# Side-chain swaps in a minibinder against L-threonylcarbamoyladenylate synthase

The target is L-threonylcarbamoyladenylate synthase from Bacteroidota.

Target sequence: MNNFSAFDDDLEQALATLIDGGIILYPTDTIWGLGCDATNDQAVKRIFDIKKRPSHNPFIILVHSEAMLLKYVEEVPEIAFELIENAKQPLTLIFPKAKKISPLVCGQDNSIAIRVVNEPFCKALISTLKKPIVSTSANISGEPNPAIFSEIHQTIKQSVDYIVKYRQQDTTCHQPSSIIKILSNNKIEKIR

Starting binder: MKRISGPSLEEFDALPFRSQLRELGREVGRIRSSEGKRKVIVQFLPFAEDFDDDEWEELLARLQ

Predicted starting complex, target first:
């Protein structure tokens, strides 16, 4: 059996880029995203600039596990773990009280949208970086979201510091994540 | 007293998170010191090595 990972070189290059505060274009368990270290204010600002995105529109961040989730949310209620364990497609949870992360990725109310990502490249990258990564669509704000790599506009590709090679030829259209908001009284609200 | 083996690291990694917490509770249940518990937990959850004291307090509280 071949133990060669299809993304070992990408992992090395993307990791070096993120450590330097750079921006990557990378595949996820949903669509391709623009990403950076979510704890690096300057990198987050650069993504807002690239996308021409209003500063009050927060980003989704990716973590590799529920254990990592505990680091970035003040209180994680039991319902959150139940939702994650039972999810049959990518799930993003909005929590009311973020911690230890750039306030620029958060909502005005200090809420934070987090996905425990289930994609091999993302899991390996986040595990090695030991920091959460921003995930946002690879387009200028207000323009259509690219479904596959070839649909990503050249201006976006030219604006990042590293473009992951893994899965560039993948034409599978993935569904966007479900989004569920966790309310302070242990209730939930399905957003999408 | 004889001990029954817990899961291997591979078996542990395959468990749902809430089951992982229950297993960690069993692994550290007779350890008195927080530092001793942390050393055992890091063997199962290497990422926790980077936790600060608040994060450790949160995780340990969930094991009870």
């Amino acid at each position: 059996m071949n133990n060669f990972s299809a993304f070992d070189d990408d992992l090395e290059q993307a990791l070096a880029t993120l450590i330097d505060g750079g921006i990557i274009l990378y595949p996820t368990d949903t669509i391709w995203g623009l990403g950076c270290d979510a704890t690096n204010d300057q990198a987050v600002k650069r993504i807002f600039d690239i996308k021409k995105r209003p500063s009050h529109n927060p980003f989704i961040i990716l973590v590799h596990s529920e254990a990592m989730l505990l680091k970035y949310v003040e209180e994680v209620p039991e319902i959150a773990f139940e939702l994650i364990e039972n999810a049959k497609q990518p799930l993003t949870l909005i929590f009311p009280k973020a911690k230890k992360i750039s306030p620029l990725v958060c909502g005005q109310d200090n809420s934070i949208a987090i996905r425990v990502v289930n994609e091999p490249f993302c899991k390996a990258l986040i595990s090695t970086l030991k920091k959460p990564i921003v995930s946002t669509s690879a387009n200028i704000s207000g323009e259509p979201n690219p479904a596959i790599f070839s649909e990503i506009h050249q201006t976006i590709k030219q604006s990042v510091d590293y473009i992951v090679k893994y899965r560039q030829q993948d034409t599978t259209c993935h569904q966007p994540s479900s989004i569920i908001k966790i309310l302070s009284n242990n209730k939930i609200e399905k957003i999408r | 007293m004889k001990r029954i083996s817990g899961p291997s690291l591979e078996e542990f990694d395959a468990l749902p998170f809430r089951s992982q917490l229950r297993e960690l509770g069993r692994e550290v249940g007779r350890i008195r010191s927080s530092e001793g518990k942390r050393k055992v937990i890091v063997q199962f959850l290497p990422f926790a090595e980077d936790f600060d004291d608040d994060e450790w307090e949160e995780l340990l509280a969930r094991l009870q």

All structures and binding effects here are computational predictions, with no experimental measurements behind them.

## L45I + F51Y

Both swaps sit in binder loops. L45 has no lasting target contact, and F51 only grazes the target's A67 and K71.

The design comes out ahead of the start in the prediction and becomes the working design. Y51 rests against A67 and hydrogen-bonds to its backbone, while I45 brushes the same residue. The added hydroxyl plausibly anchors a loose ring, although salt bridges also shift elsewhere and neither swap is tested alone.

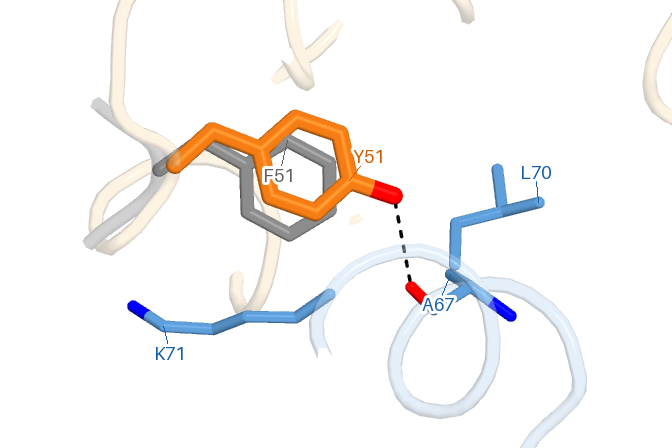
F51Y near the target's A67, L70 and K71, with the old side chain gray, the new one orange and target residues blue. Dashes in these pictures mark polar contacts in a single prediction; the text goes by what most predictions agree on, which may be fewer bonds.

## G29S + D50E

G29, in binder helix 2, makes no steady target contact. D50, in helix 4, has a backbone hydrogen bond with the target's K71.

Predicted affinity rises, and both swaps join the working design. E50 keeps that bond and lies against the target's K130, forming a salt bridge that its extra length probably allows. S29 stays off the interface, though an indirect contribution is possible. The binder's I45 also settles against A67, and its D52 pairs with K71.

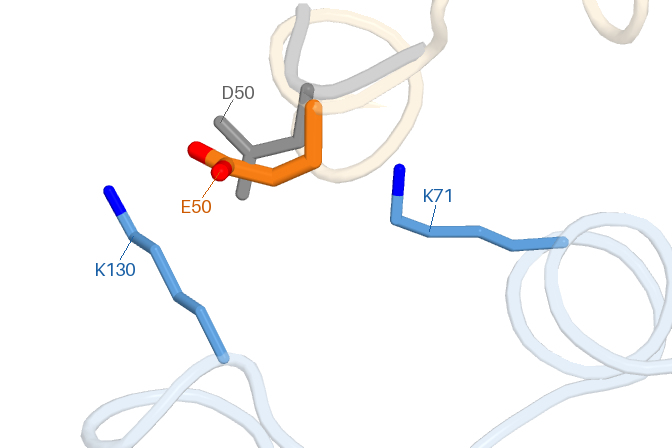
D50E with the target's K71 and K130.

## E55D + R62M

In binder helix 5, E55 touches the target's K71 and forms salt bridges with K99 and K100. R62 contacts the target's F81, pairs with E78 and hydrogen-bonds to the V76 backbone.

Predicted affinity is essentially unchanged, so the working design stays. D55 adds a salt bridge to K71, while M62 gives up arginine's polar bonds and lies against L70 and F81. Gains and losses may cancel.

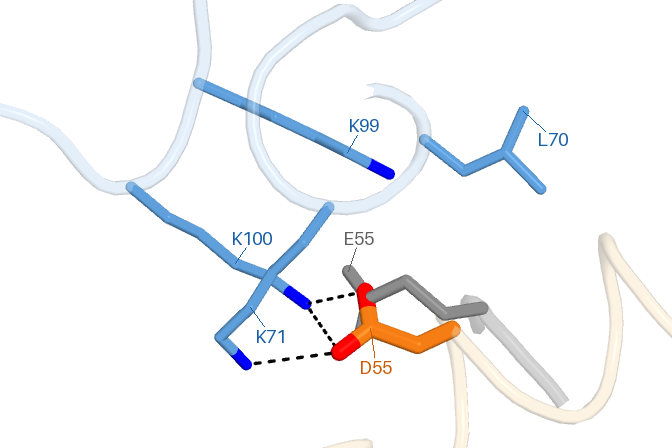
E55D with the target's L70, K71, K99 and K100.

## R18I + R62H

R18, in binder helix 2, lies against the target's F81, E82 and E85, holding E85 by a salt bridge and a backbone hydrogen bond. R62 contacts V76, E78 and F81.

This design comes out far behind in the prediction and is set aside. Both new residues keep most contacts, but the salt bridges to E85 and E78 disappear. Removing two positive charges beside an acidic patch is the likely cost. Since the R62M design tolerates losing one, suspicion leans toward position 18.

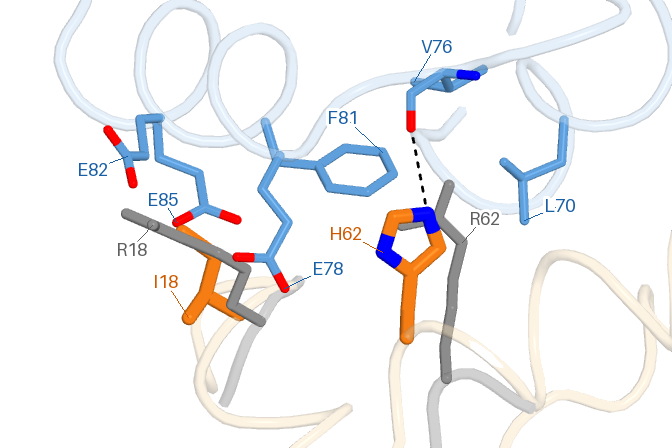
R18I + R62H with the target's L70, V76, E78, F81, E82 and E85.

## F17L + R18M

F17, in binder helix 2, nestles against the target's E66, A67 and F81 and has a backbone hydrogen bond with E85. Its neighbor R18 contacts F81, E82 and E85.

Predicted affinity falls sharply, and neither swap is kept. L17 retains the packing partners, but its backbone bond moves to E66, and M18 touches only F81. Both residues thus release E85, suggesting that hydrophobic contact alone is insufficient here.

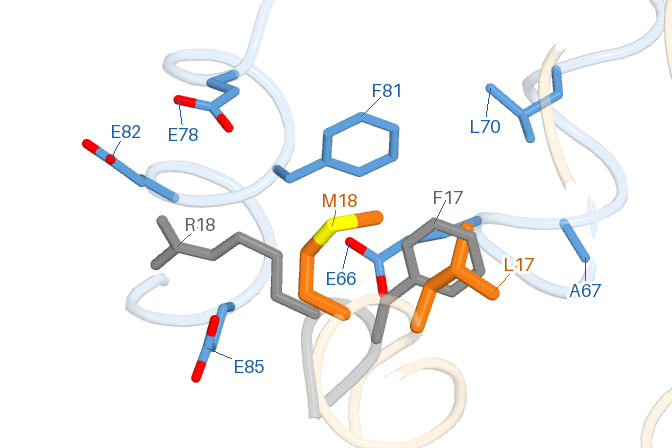
F17L + R18M with the target's E66, A67, L70, E78, F81, E82 and E85.

## F17Q + Y51S

The binder's F17 and Y51 both lie against the target's A67. F17 also contacts E66, F81 and E85, and Y51 bonds to the A67 backbone.

The prediction puts this design far behind, and it is dropped. No reliable binding arrangement emerges, so new contacts cannot be assigned. Replacing two rings with smaller polar groups probably removes too much packing around A67.

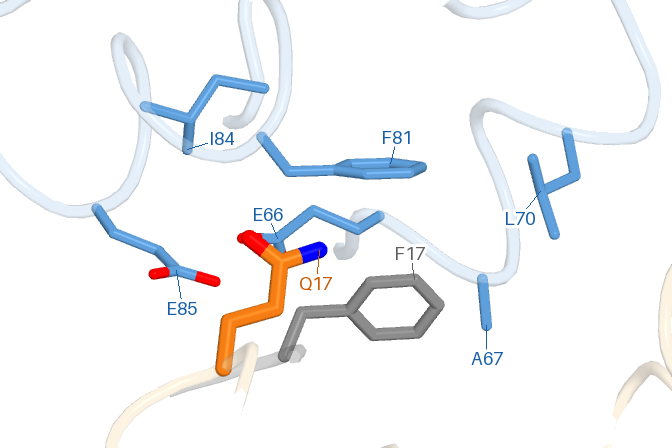
F17Q, overlaid on the earlier design's pose, with the target's E66, A67, L70, F81, I84 and E85.

## E50Q + D54E

The binder's E50 pairs with the target's K130 and has a backbone bond with K71. D54, in helix 5, forms salt bridges with the target's K99 and K100.

Predicted affinity holds about level, leaving the working design in place. Q50 keeps its contacts apart from the salt bridge, and E54 has no lasting partner. These bridges appear dispensable, perhaps because water competes for exposed charges.

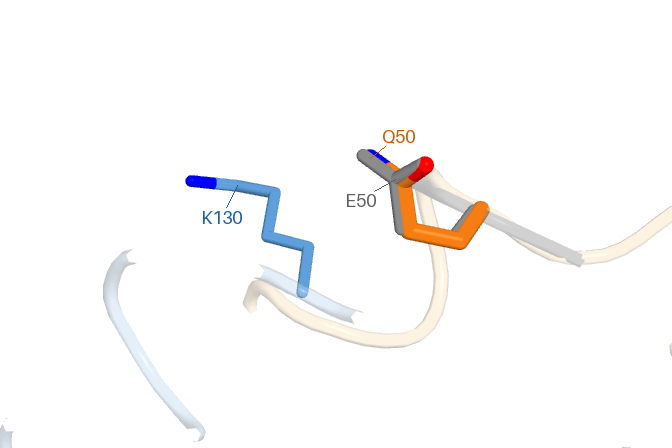
E50Q with the target's K130.

## F47A + E55D

F47, in binder helix 4, fits against the target's H64, M68, K71 and K130. The binder's E55 contacts K71, K99 and K100.

Predicted affinity falls steeply, and the pair is discarded. A47 merely brushes H64, and the binder's nearby E50 loses its backbone bond with K71. D55 preserves the contacts of E55 and was tolerated earlier, so the missing ring is the likelier cause.

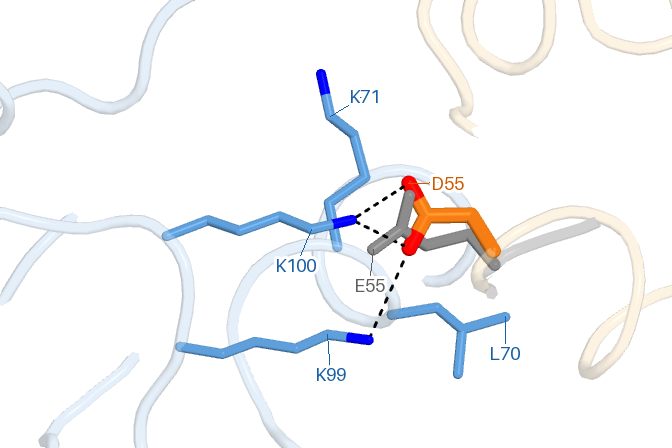
E55D with the target's L70, K71, K99 and K100.

## P16R + F17L

P16, in the loop before binder helix 2, leans on the target's E85. F17 contacts E66, A67, F81 and E85.

The design lands far behind in the prediction and is not kept. Its placement on the target is uncertain. Although arginine could complement E85, losing both proline's rigidity and the adjacent aromatic ring may unsettle this segment.

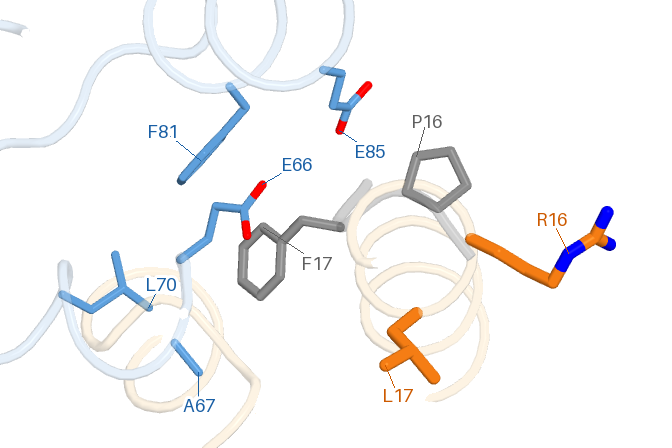
P16R + F17L, overlaid on the earlier design's pose, with the target's E66, A67, L70, F81 and E85.

## F17E + F47L

The binder's F17 covers the target's E66, A67 and F81, while F47 covers H64, M68, K71 and K130.

Predicted affinity falls a long way, so the working design stands. The prediction yields no trustworthy complex. Both patches lose an aromatic partner, and E17 would bring negative charge near the target's E66 and E85, which probably adds repulsion.

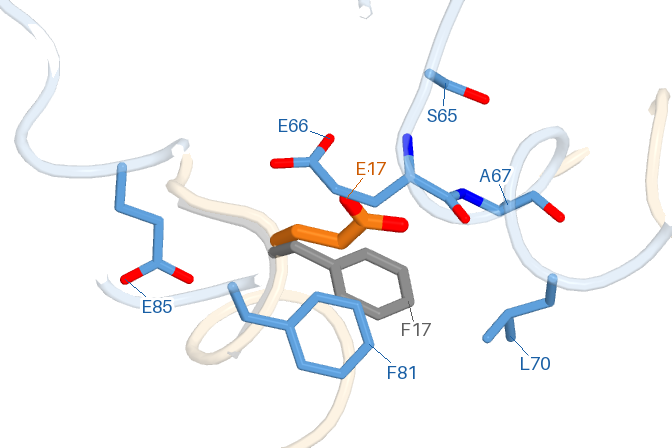
F17E, overlaid on the earlier design's pose, with the target's S65, E66, A67, L70, F81 and E85.

## F17L + R18E

The binder's F17 and R18 share the target's F81 and E85, with R18 supplying the salt bridge to E85.

This pair also comes out far behind in the prediction and is left out. No dependable pose is found. Reversing the charge beside the target's E82 and E85 is likely repulsive, and the smaller L17 may compound the loss.

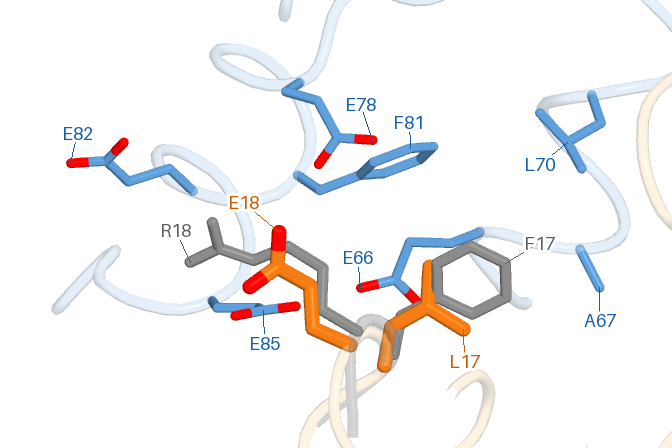
F17L + R18E, overlaid on the earlier design's pose, with the target's E66, A67, L70, E78, F81, E82 and E85.

## E55D + E58N

In binder helix 5, E55 contacts the target's K71, K99 and K100, while E58 only skims L70 and E74.

The design comes out ahead in the prediction and becomes the working design. D55 forms salt bridges with all of these lysines, and N58 lightly touches L70. The binder's F17 and R62 now also meet L70, and R18 takes over the E78 bridge from R62. Earlier E55D designs bring no gain, so removing a negative charge near the target's E74 may matter, alone or together with the shorter D55.

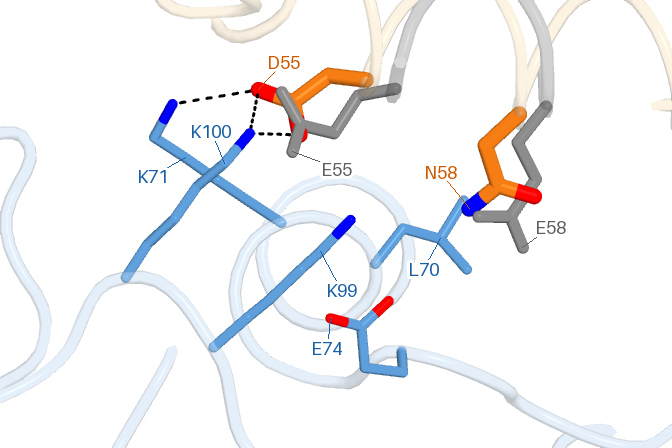
E55D + E58N with the target's L70, K71, E74, K99 and K100.

## F17Y + R62F

The binder's F17 and R62 both lie against the target's L70 and F81. F17 also contacts E66, A67 and E85, and R62 bonds to the V76 backbone.

A large fall in predicted affinity follows, and neither swap is adopted. Y17 loses only L70, but F62 makes no lasting contact. A rigid ring at 62 may fail to reach the surface that flexible arginine and methionine can, though the hydroxyl at 17 could also contribute.

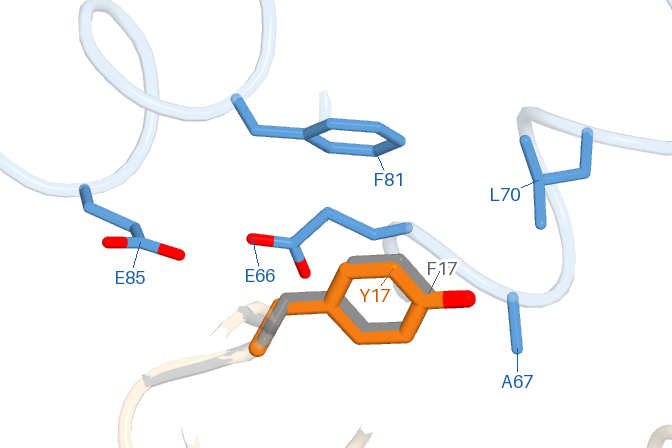
F17Y with the target's E66, A67, L70, F81 and E85.

## F47L + N58H

The binder's F47 spans the target's H64, M68, K71 and K130, while N58 just grazes L70.

The prediction places this design far behind, and the working design is retained. H58 gains packing and a hydrogen bond to the L70 backbone. L47 touches H64, A67 and M68 but loses both lysines. Leucine probably cannot cover the patch as phenylalanine does, consistent with the other designs that replace F47.

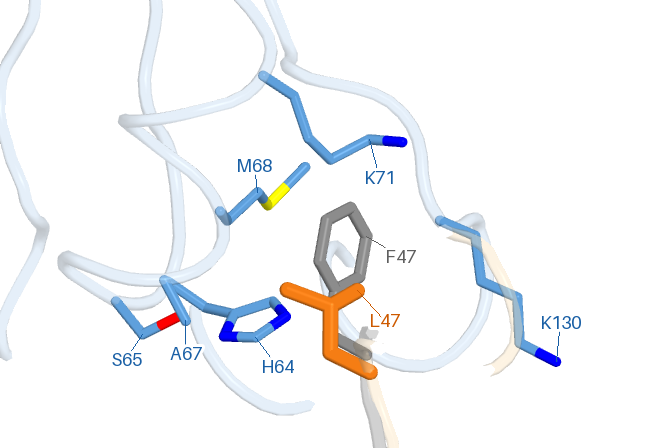
F47L with the target's H64, S65, A67, M68, K71 and K130.

## D52T + D55E

D52, in a binder loop, forms a salt bridge with the target's K100. The binder's D55 pairs with K71, K99 and K100.

Predicted affinity falls markedly, and the swaps are rejected. T52 scarcely reaches K100, and both E55 and the binder's D54 lose K99. Weaker charge matching with these lysines is a plausible cause, perhaps made worse by reverting position 55.

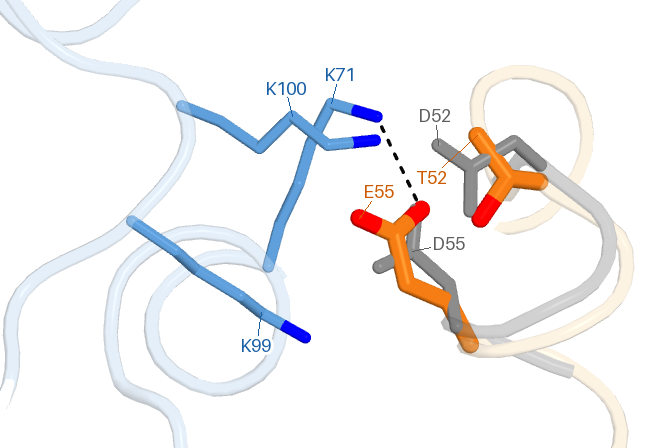
D52T + D55E with the target's K71, K99 and K100.

## The final design

The best design overall carries G29S + L45I + D50E + F51Y + E55D + E58N. It comes out far ahead of the start in the prediction, with a confidently modelled interface.

Final binder: MKRISGPSLEEFDALPFRSQLRELGREVSRIRSSEGKRKVIVQFIPFAEEYDDDDWENLLARLQ

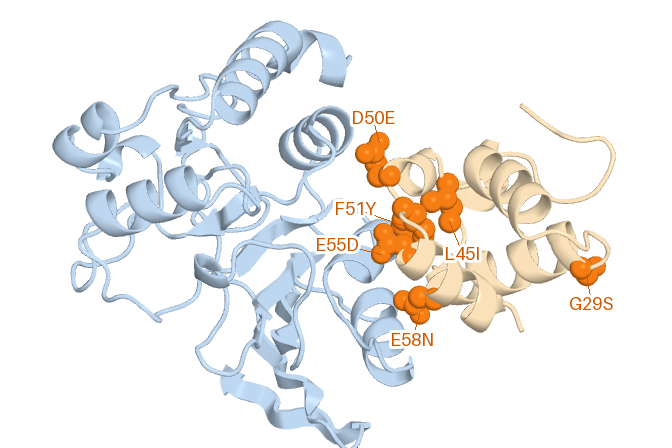
The final complex, with the target pale blue, the binder pale orange and side chains that differ from the start as orange spheres.

## What the target wants from a binder

Because swaps come in pairs, individual preferences are inferences. The predictions favor phenylalanine at binder position 17, against the target's A67, L70 and F81, and at 47, against H64, M68, K71 and K130. They favor arginine at 18 for the target's acidic E78 and E85, and a long, flexible residue at 62 beside L70 and F81.

Facing the target's K71, K99 and K100, the predictions favor aspartates at binder positions 52 and 55, with neutral asparagine at 58. Tyrosine at 51 offers a hydrogen bond to the A67 backbone, while the salt bridges from 50 and 54 appear less important.

The predictions argue against replacing either phenylalanine, neutralizing or reversing the charge at 18, placing phenylalanine at 62, or removing the acid at 52.